A minibinder for a Lysobacter cyclase

The binder covers a surface of the Lysobacter sp. cyclase where beta strands lie beside helices, with aromatic, aliphatic and charged side chains close together. Every structure and outcome here comes from computational prediction, and no binding was measured.

Target sequence: MHNEYIQVRYRVRDYARWRAVFDDDTVHQRKADVFVRHVLHDEKDPNQITLIAQIKNRAGPVSLSRRKNLDELIEKAGVLRDTVRYRWLGER

Starting binder, 66 residues: MSIEEFAEELLKKYPDLRTYFEKQAADKDKWFDYSRIKKFLSKYVDKENIDKVTDYLFIKEIFGLN

The predicted pose of the binder on its target:
């Protein structure tokens, strides 16, 4: 297995606010074997985020989703839930 | 009751709900849209719980059980 890659896109209320929360969460992602390889935004819209993440163990993201403070974290980061989309990526 | 327990009870109560999520997870050639899954879940989950349940089931469907 499994250098699986997933693309994550969503809109945030404010990039700097989001980035601070994202950077603070990095240690939890590493412990869950989630490795964000690229942190990007649309060139003319810094609030439209794109992440490319490498997933080594699918149990990791599921474990992260069970955190009691997940809804508080999403709100603190200012992520607009209804804009969130994921897509698996292939390597060839 | 935790959000996980609540969501698992929904999947037991509504077999068509489980079938829907299993089909979504099997199709890796598409975008998984939070809003689409939330709209589907709104038929089963009240406004008070919808975001928490969707947060959980969205990730679980993309990355799977077990």
């Amino acid at each position: 297995m499994h250098n699986e890659y997933i693309q994550v896109r969503y809109r945030v209320r404010d990039y700097a606010r989001w980035r601070a929360v994202f950077d603070d969460d990095t240690v939890h992602q590493r412990k869950a074997d989630v490795f964000v390889r690229h942190v990007l935004h649309d060139e003319k819209d810094p609030n439209q985020i794109t992440l490319i993440a490498q997933i080594k163990n699918r149990a990791g993201p599921v474990s992260l989703s069970r955190r009691k403070n997940l809804d508080e974290l999403i709100e603190k980061a200012g992520v607009l839930r209804d804009t969130v989309r994921y897509r698996w990526l292939g390597e060839r | 009751m935790s959000i996980e327990e609540f969501a698992e009870e929904l999947l037991k109560k509504y077999p068509d709900l489980r079938t829907y999520f299993e089909k979504q997870a099997a199709d890796k050639d598409k975008w998984f849209d939070y809003s689409r899954i939330k709209k589907f879940l709104s038929k089963y989950v009240d406004k008070e719980n919808i975001d928490k349940v969707t947060d959980y089931l969205f990730i679980k469907e993309i990355f799977g059980l077990n």

Each round mutates the best design so far and is compared with it. Mutations carry forward only where stated.

Q: Binder D55, in helix 4, forms a salt bridge with target R81. What does D55G do?

A: The mutant is predicted to bind much more weakly. G55 has no steady contact with the target. The lost charge pair is a likely cause, and glycine may also destabilize the helix.

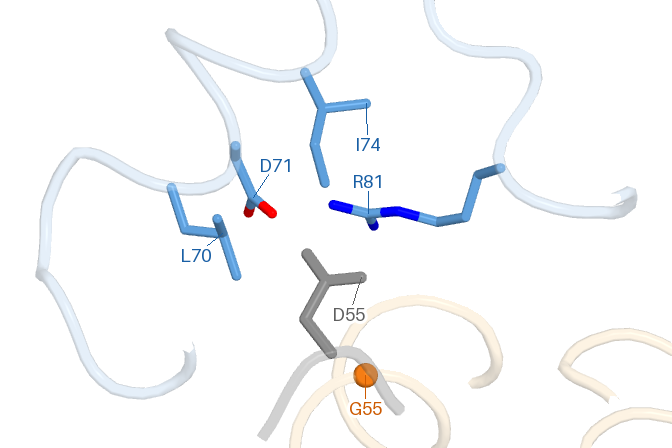
D55G, with the old side chain in gray, the new residue in orange and target L70, D71, I74 and R81 in blue. Dashes in these pictures mark polar contacts in a single prediction; the discussion ignores those that don't recur across predictions.

Q: Binder loop residue F32 touches target Y86 and W88 and shares a backbone hydrogen bond with Y86. Binder F58, in helix 4, rests on target V84 and Y86. How does F32A with F58W fare?

A: It is a poorer predicted binder. A32 keeps the backbone bond but loses W88, while W58 keeps its neighbors and adds a backbone hydrogen bond to Y86. Binder F63 loses target I6 and Y86, so the pair may disturb nearby packing, though neither mutation can be singled out.

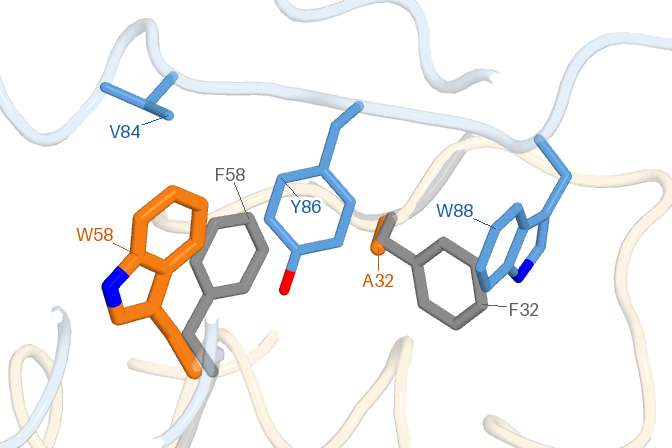
F32A and F58W beside target V84, Y86 and W88.

Q: Binder Y34, in helix 3, touches target R81 and V84, hydrogen bonding to R81 and to the backbone of V84. What if Y34L accompanies F32W, at the position over target Y86 and W88?

A: Predicted binding is much weaker. The binder can no longer be placed reliably, so its contacts are unknown. Both positions pair with the target backbone, and changing them together may upset that alignment.

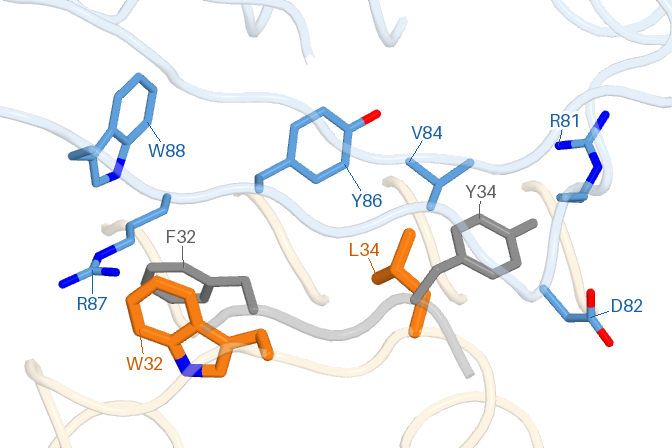
F32W and Y34L with target R81, V84, Y86 and W88.

Q: What follows when F58Q alone replaces the binder ring that covers target V84 and Y86?

A: The result is a far poorer predicted binder, with no dependable bound arrangement. A polar amide probably makes a poor substitute for a ring against this hydrophobic patch.

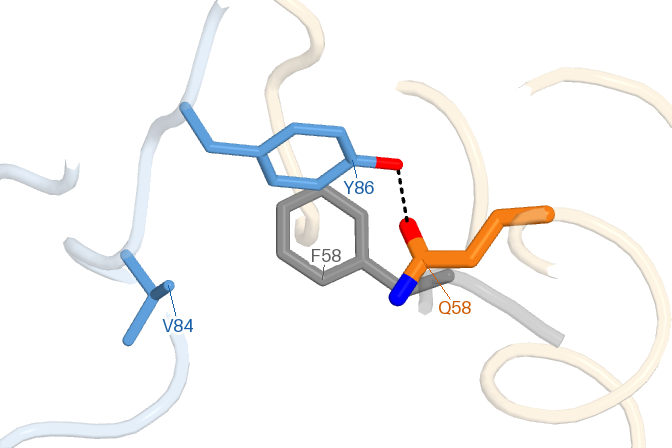
F58Q near target V84 and Y86.

Q: Binder K30 only grazes target Y86 and R87, and binder D51 lies against target R81. What comes of K30F with D51R?

A: The pair is predicted to bind more weakly. F30 hardly reaches R87. R51 gains a salt bridge with target D71 but puts a positive charge beside R81. Repulsion may outweigh the new bridge, although F30 could also contribute.

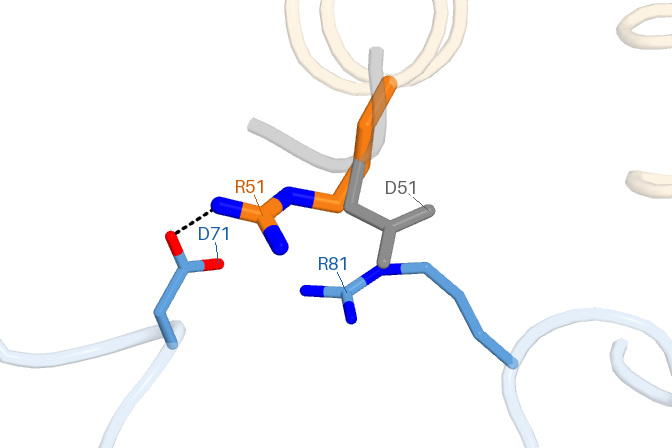
D51R with target D71 and R81.

Q: Binder F63, in helix 4, nestles among target I6, I55, R58, P61, Y86 and W88. How does F63I do alongside F58L, at the position facing target V84 and Y86?

A: They make a poorer predicted binder. L58 loses V84, and I63 loses I55 while making a backbone hydrogen bond to R58. Binder I62 also parts from Y86 and W88. The smaller side chains probably fill this surface less well than the rings.

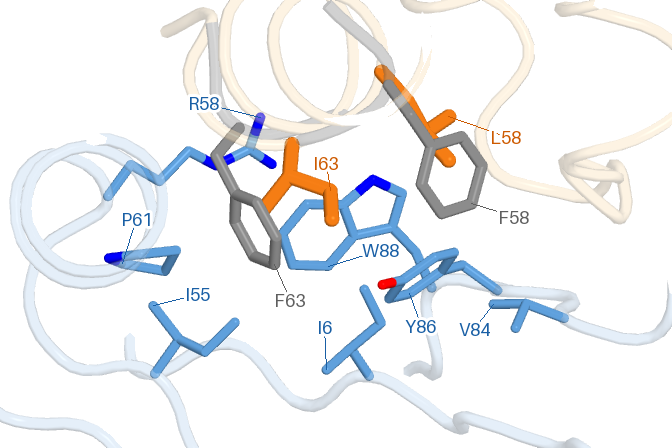
F63I and F58L among target I6, I55, R58, P61, V84, Y86 and W88.

Q: F63Y adds only a hydroxyl to the binder ring in that pocket of target I6, I55, P61 and their neighbors. What is the effect?

A: This variant is predicted to bind more weakly. Y63 touches just target V62 and W88. The largely nonpolar pocket may not accommodate a hydroxyl, displacing the ring.

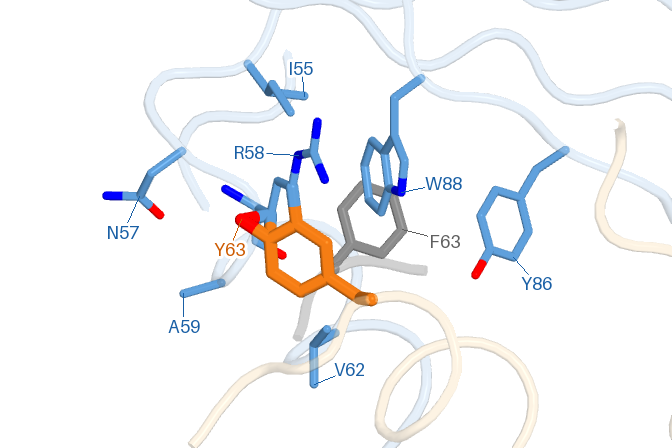
F63Y with target I55, R58, V62, Y86 and W88.

Q: Binder loop residue D33 lies against target R85 and forms a salt bridge with it. What happens with D33I?

A: Predicted binding weakens sharply, and no trustworthy placement emerges. Isoleucine cannot pair with the charge of arginine, and its branched side chain may also distort the loop between the backbone-bonded positions 32 and 34.

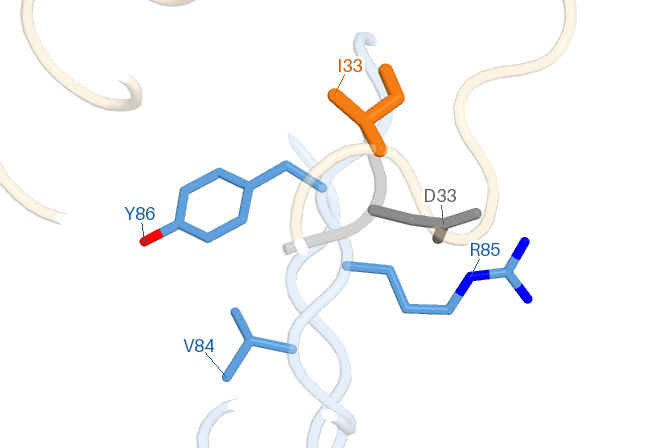
D33I laid onto the earlier design's pose, beside target V84, R85 and Y86.

Q: Binder D29 brushes target R87, while binder I62, in helix 4, meets target Y86 and W88. Where do D29E and I62V leave the design?

A: Predicted binding is essentially unchanged, and the mutations are not kept. E29 makes no lasting contact. V62 retains Y86 and W88 and adds a backbone hydrogen bond to W88, so it seems to do much the same job as isoleucine.

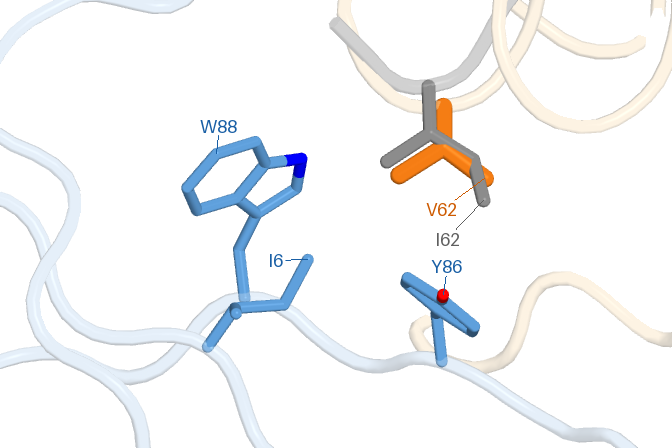
I62V near target I6, Y86 and W88.

Q: What if I62F replaces that same binder isoleucine on target Y86 and W88?

A: The mutant is predicted to bind more tightly and becomes the best design so far. F62 keeps those partners and extends to target I6 and R87. Binder F58 also gains target R85, and binder L65 gains target R58 and A59. The larger ring likely fills space that isoleucine and valine leave open.

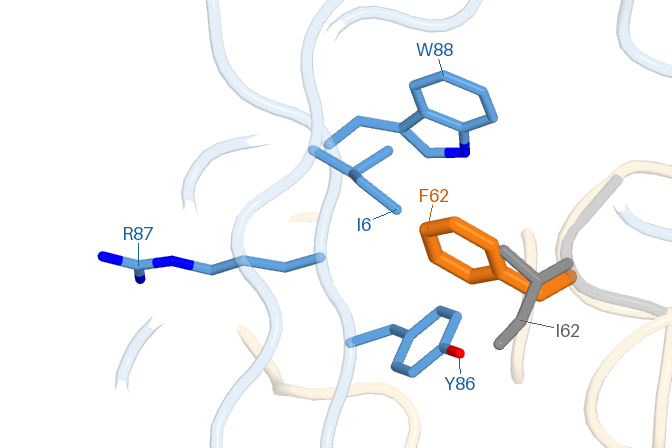
I62F with target I6, Y86, R87 and W88.

Q: Binder E4, in helix 1, touches target R66, and binder K52, in helix 4, scarcely reaches target D71. With I62F in place, what do E4P and K52R do?

A: They give a better predicted binder, and both carry forward. P4 still touches R66, and R52 settles against D71. Binder Y56 now meets target S65 and hydrogen bonds to R66, while binder I59 loses target V62. Arginine's reach may suit the acidic D71, but the gain cannot be assigned to either mutation alone.

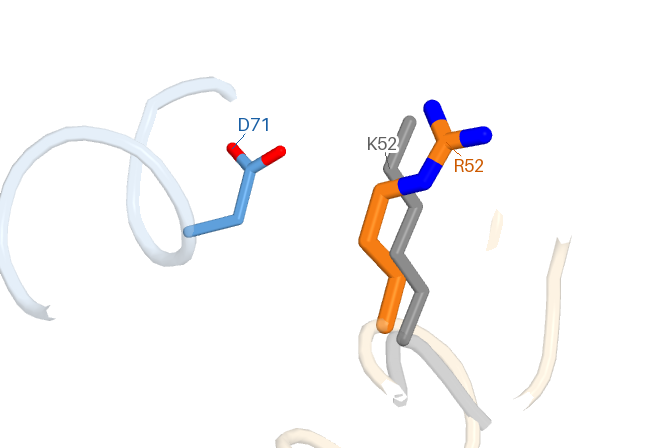
K52R beside target D71.

Q: In the best design so far, binder Y34 contacts target R81 and V84 and bonds to the V84 backbone. How does Y34N fare?

A: It is predicted to bind more weakly. N34 keeps the same partners and backbone bond, so its contacts do not explain the drop. Binder D55 now sits near the like charge of target D71, which may play a part.

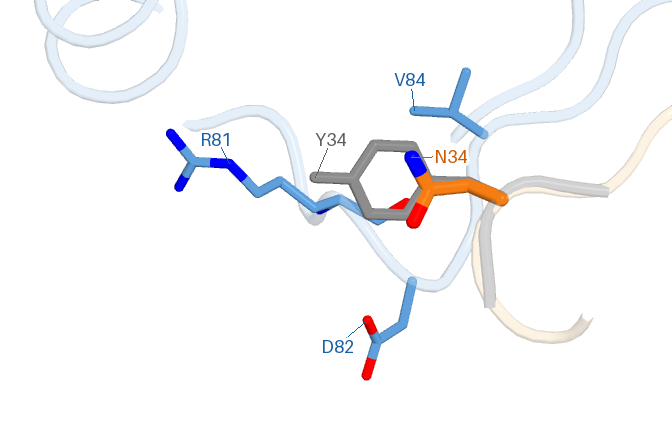
Y34N with target R81, D82 and V84.

Q: Binder loop residue W31 spreads over target Q7, R9, R85, Y86 and R87. What happens in a round combining W31E and Y34N?

A: This is a much poorer predicted binder, and its position on the target becomes uncertain. The loss exceeds that of Y34N alone, perhaps because removing both rings leaves this segment too little support.

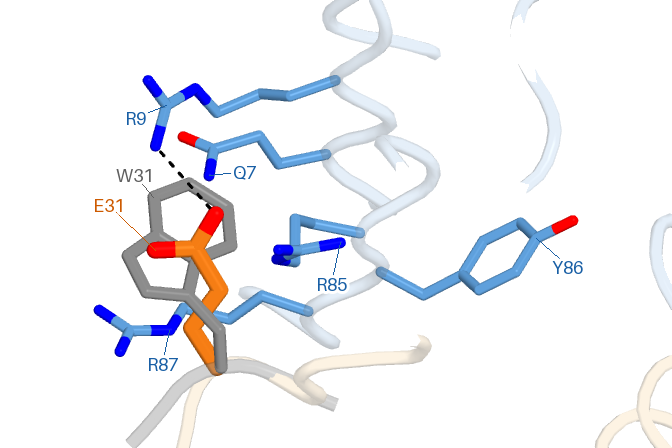
W31E, from the double mutant, with target Q7, R9, R85, Y86 and R87.

Q: What does W31E do alone, replacing the binder tryptophan over those same target strands while Y34 stays?

A: Predicted binding stays about level, and the mutation is not adopted. E31 touches only target R85 and R87 but forms a salt bridge with R87, and binder D33 regains its bridge with R85. Charge pairing may offset the lost surface, at least while Y34 is present.

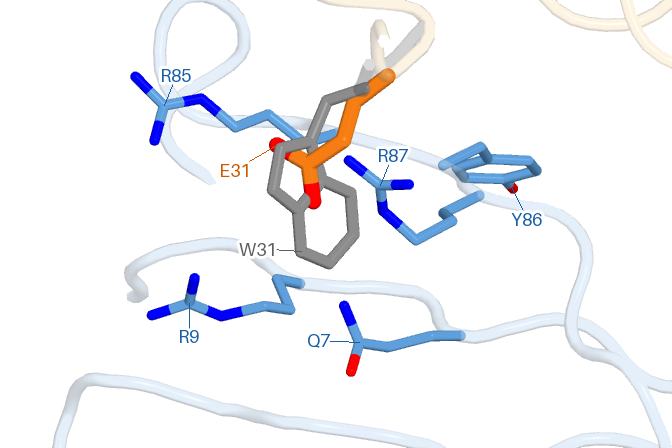
W31E with target Q7, R9, R85, Y86 and R87.

Q: Binder F32 touches and backbone-bonds to target Y86, and binder F63 occupies the pocket around target I6, I55 and P61. What results from F32A with F63S?

A: The design is predicted to bind more weakly. A32 preserves its Y86 interactions, but S63 keeps only target R58, with a backbone hydrogen bond. The vacated pocket is a plausible cause, though F32A may share the responsibility.

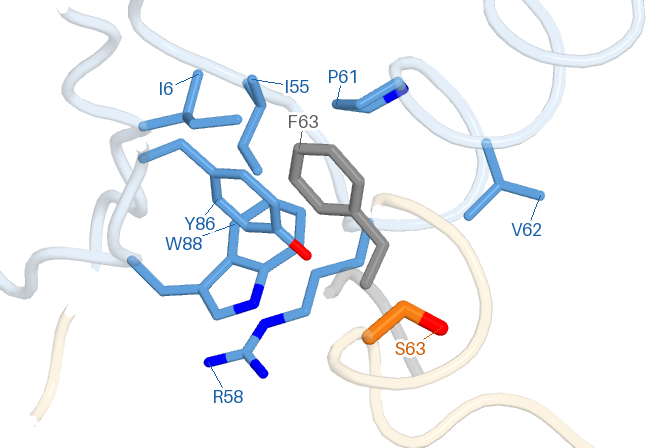
F63S among target I6, I55, R58, P61, Y86 and W88.

Q: Binder W31 covers target Q7, R9 and R85 through R87, while binder D33 leans on R85. How do W31F and D33G turn out?

A: Together they are predicted to bind far more weakly. F31 keeps all the tryptophan's partners, whereas G33 only skims target V84 and R85, and the ring of binder F32 leaves target Y86. Taken with D33I, this suggests that aspartate helps shape the loop, although D33G is not tested alone.

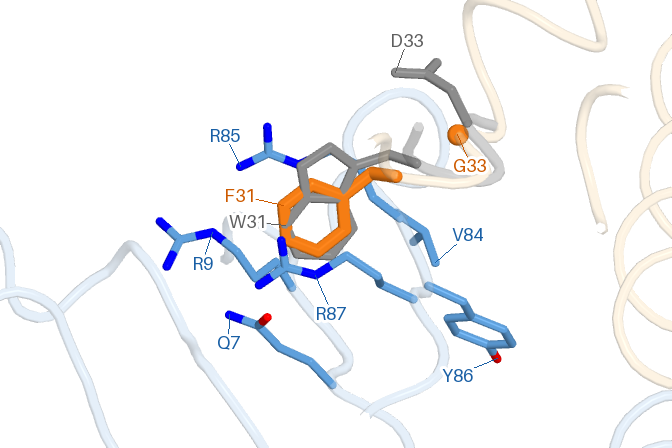
W31F and D33G with target Q7, R9, V84, R85, Y86 and R87.

Q: Binder F32 meets target Y86 through both ring and backbone. What does F32S do?

A: A poorer predicted binder results. S32 keeps the backbone hydrogen bond but no longer rests against Y86, and binder F58 loses target R85. Nonpolar contact here apparently adds something beyond backbone pairing.

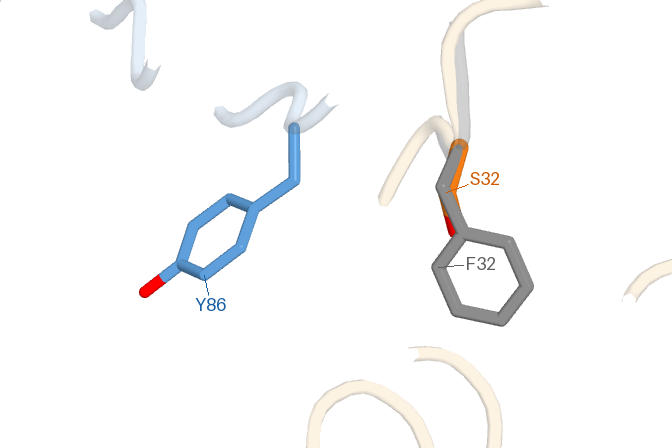
F32S beside target Y86.

The best design overall carries E4P, K52R and I62F, and is predicted to bind much more tightly than the start, with a confidently modelled interface.

Final binder: MSIPEFAEELLKKYPDLRTYFEKQAADKDKWFDYSRIKKFLSKYVDKENIDRVTDYLFIKEFFGLN

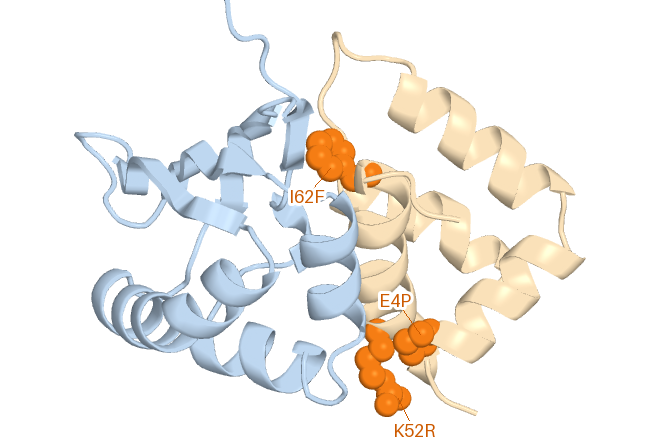
The final complex, with the target in pale blue, the binder in pale orange and the side chains changed by E4P, K52R and I62F as orange spheres.

For this target, the predictions favor phenylalanines at binder positions 58, 62 and 63, which together with I59 cover the hydrophobic surface around target I6, P61, V84, Y86 and W88. They also favor backbone pairing from binder F32 and Y34 to target Y86 and V84, with both rings retained and aspartate between them. Binder position 31 is more permissive, accepting glutamate when Y34 remains. Around this core, the preferred charges complement the target: binder D33 by target R85, and binder D51 and D55 by target R81. Binder R52, by target D71, is favored in combination with P4.

The predictions argue against polar replacements at binder positions 32, 58 and 63, even tyrosine at 63, and against shrinking 58 and 63 together. They also discourage giving up Y34, D33 or D55 and, less certainly, placing a positive charge beside target R81.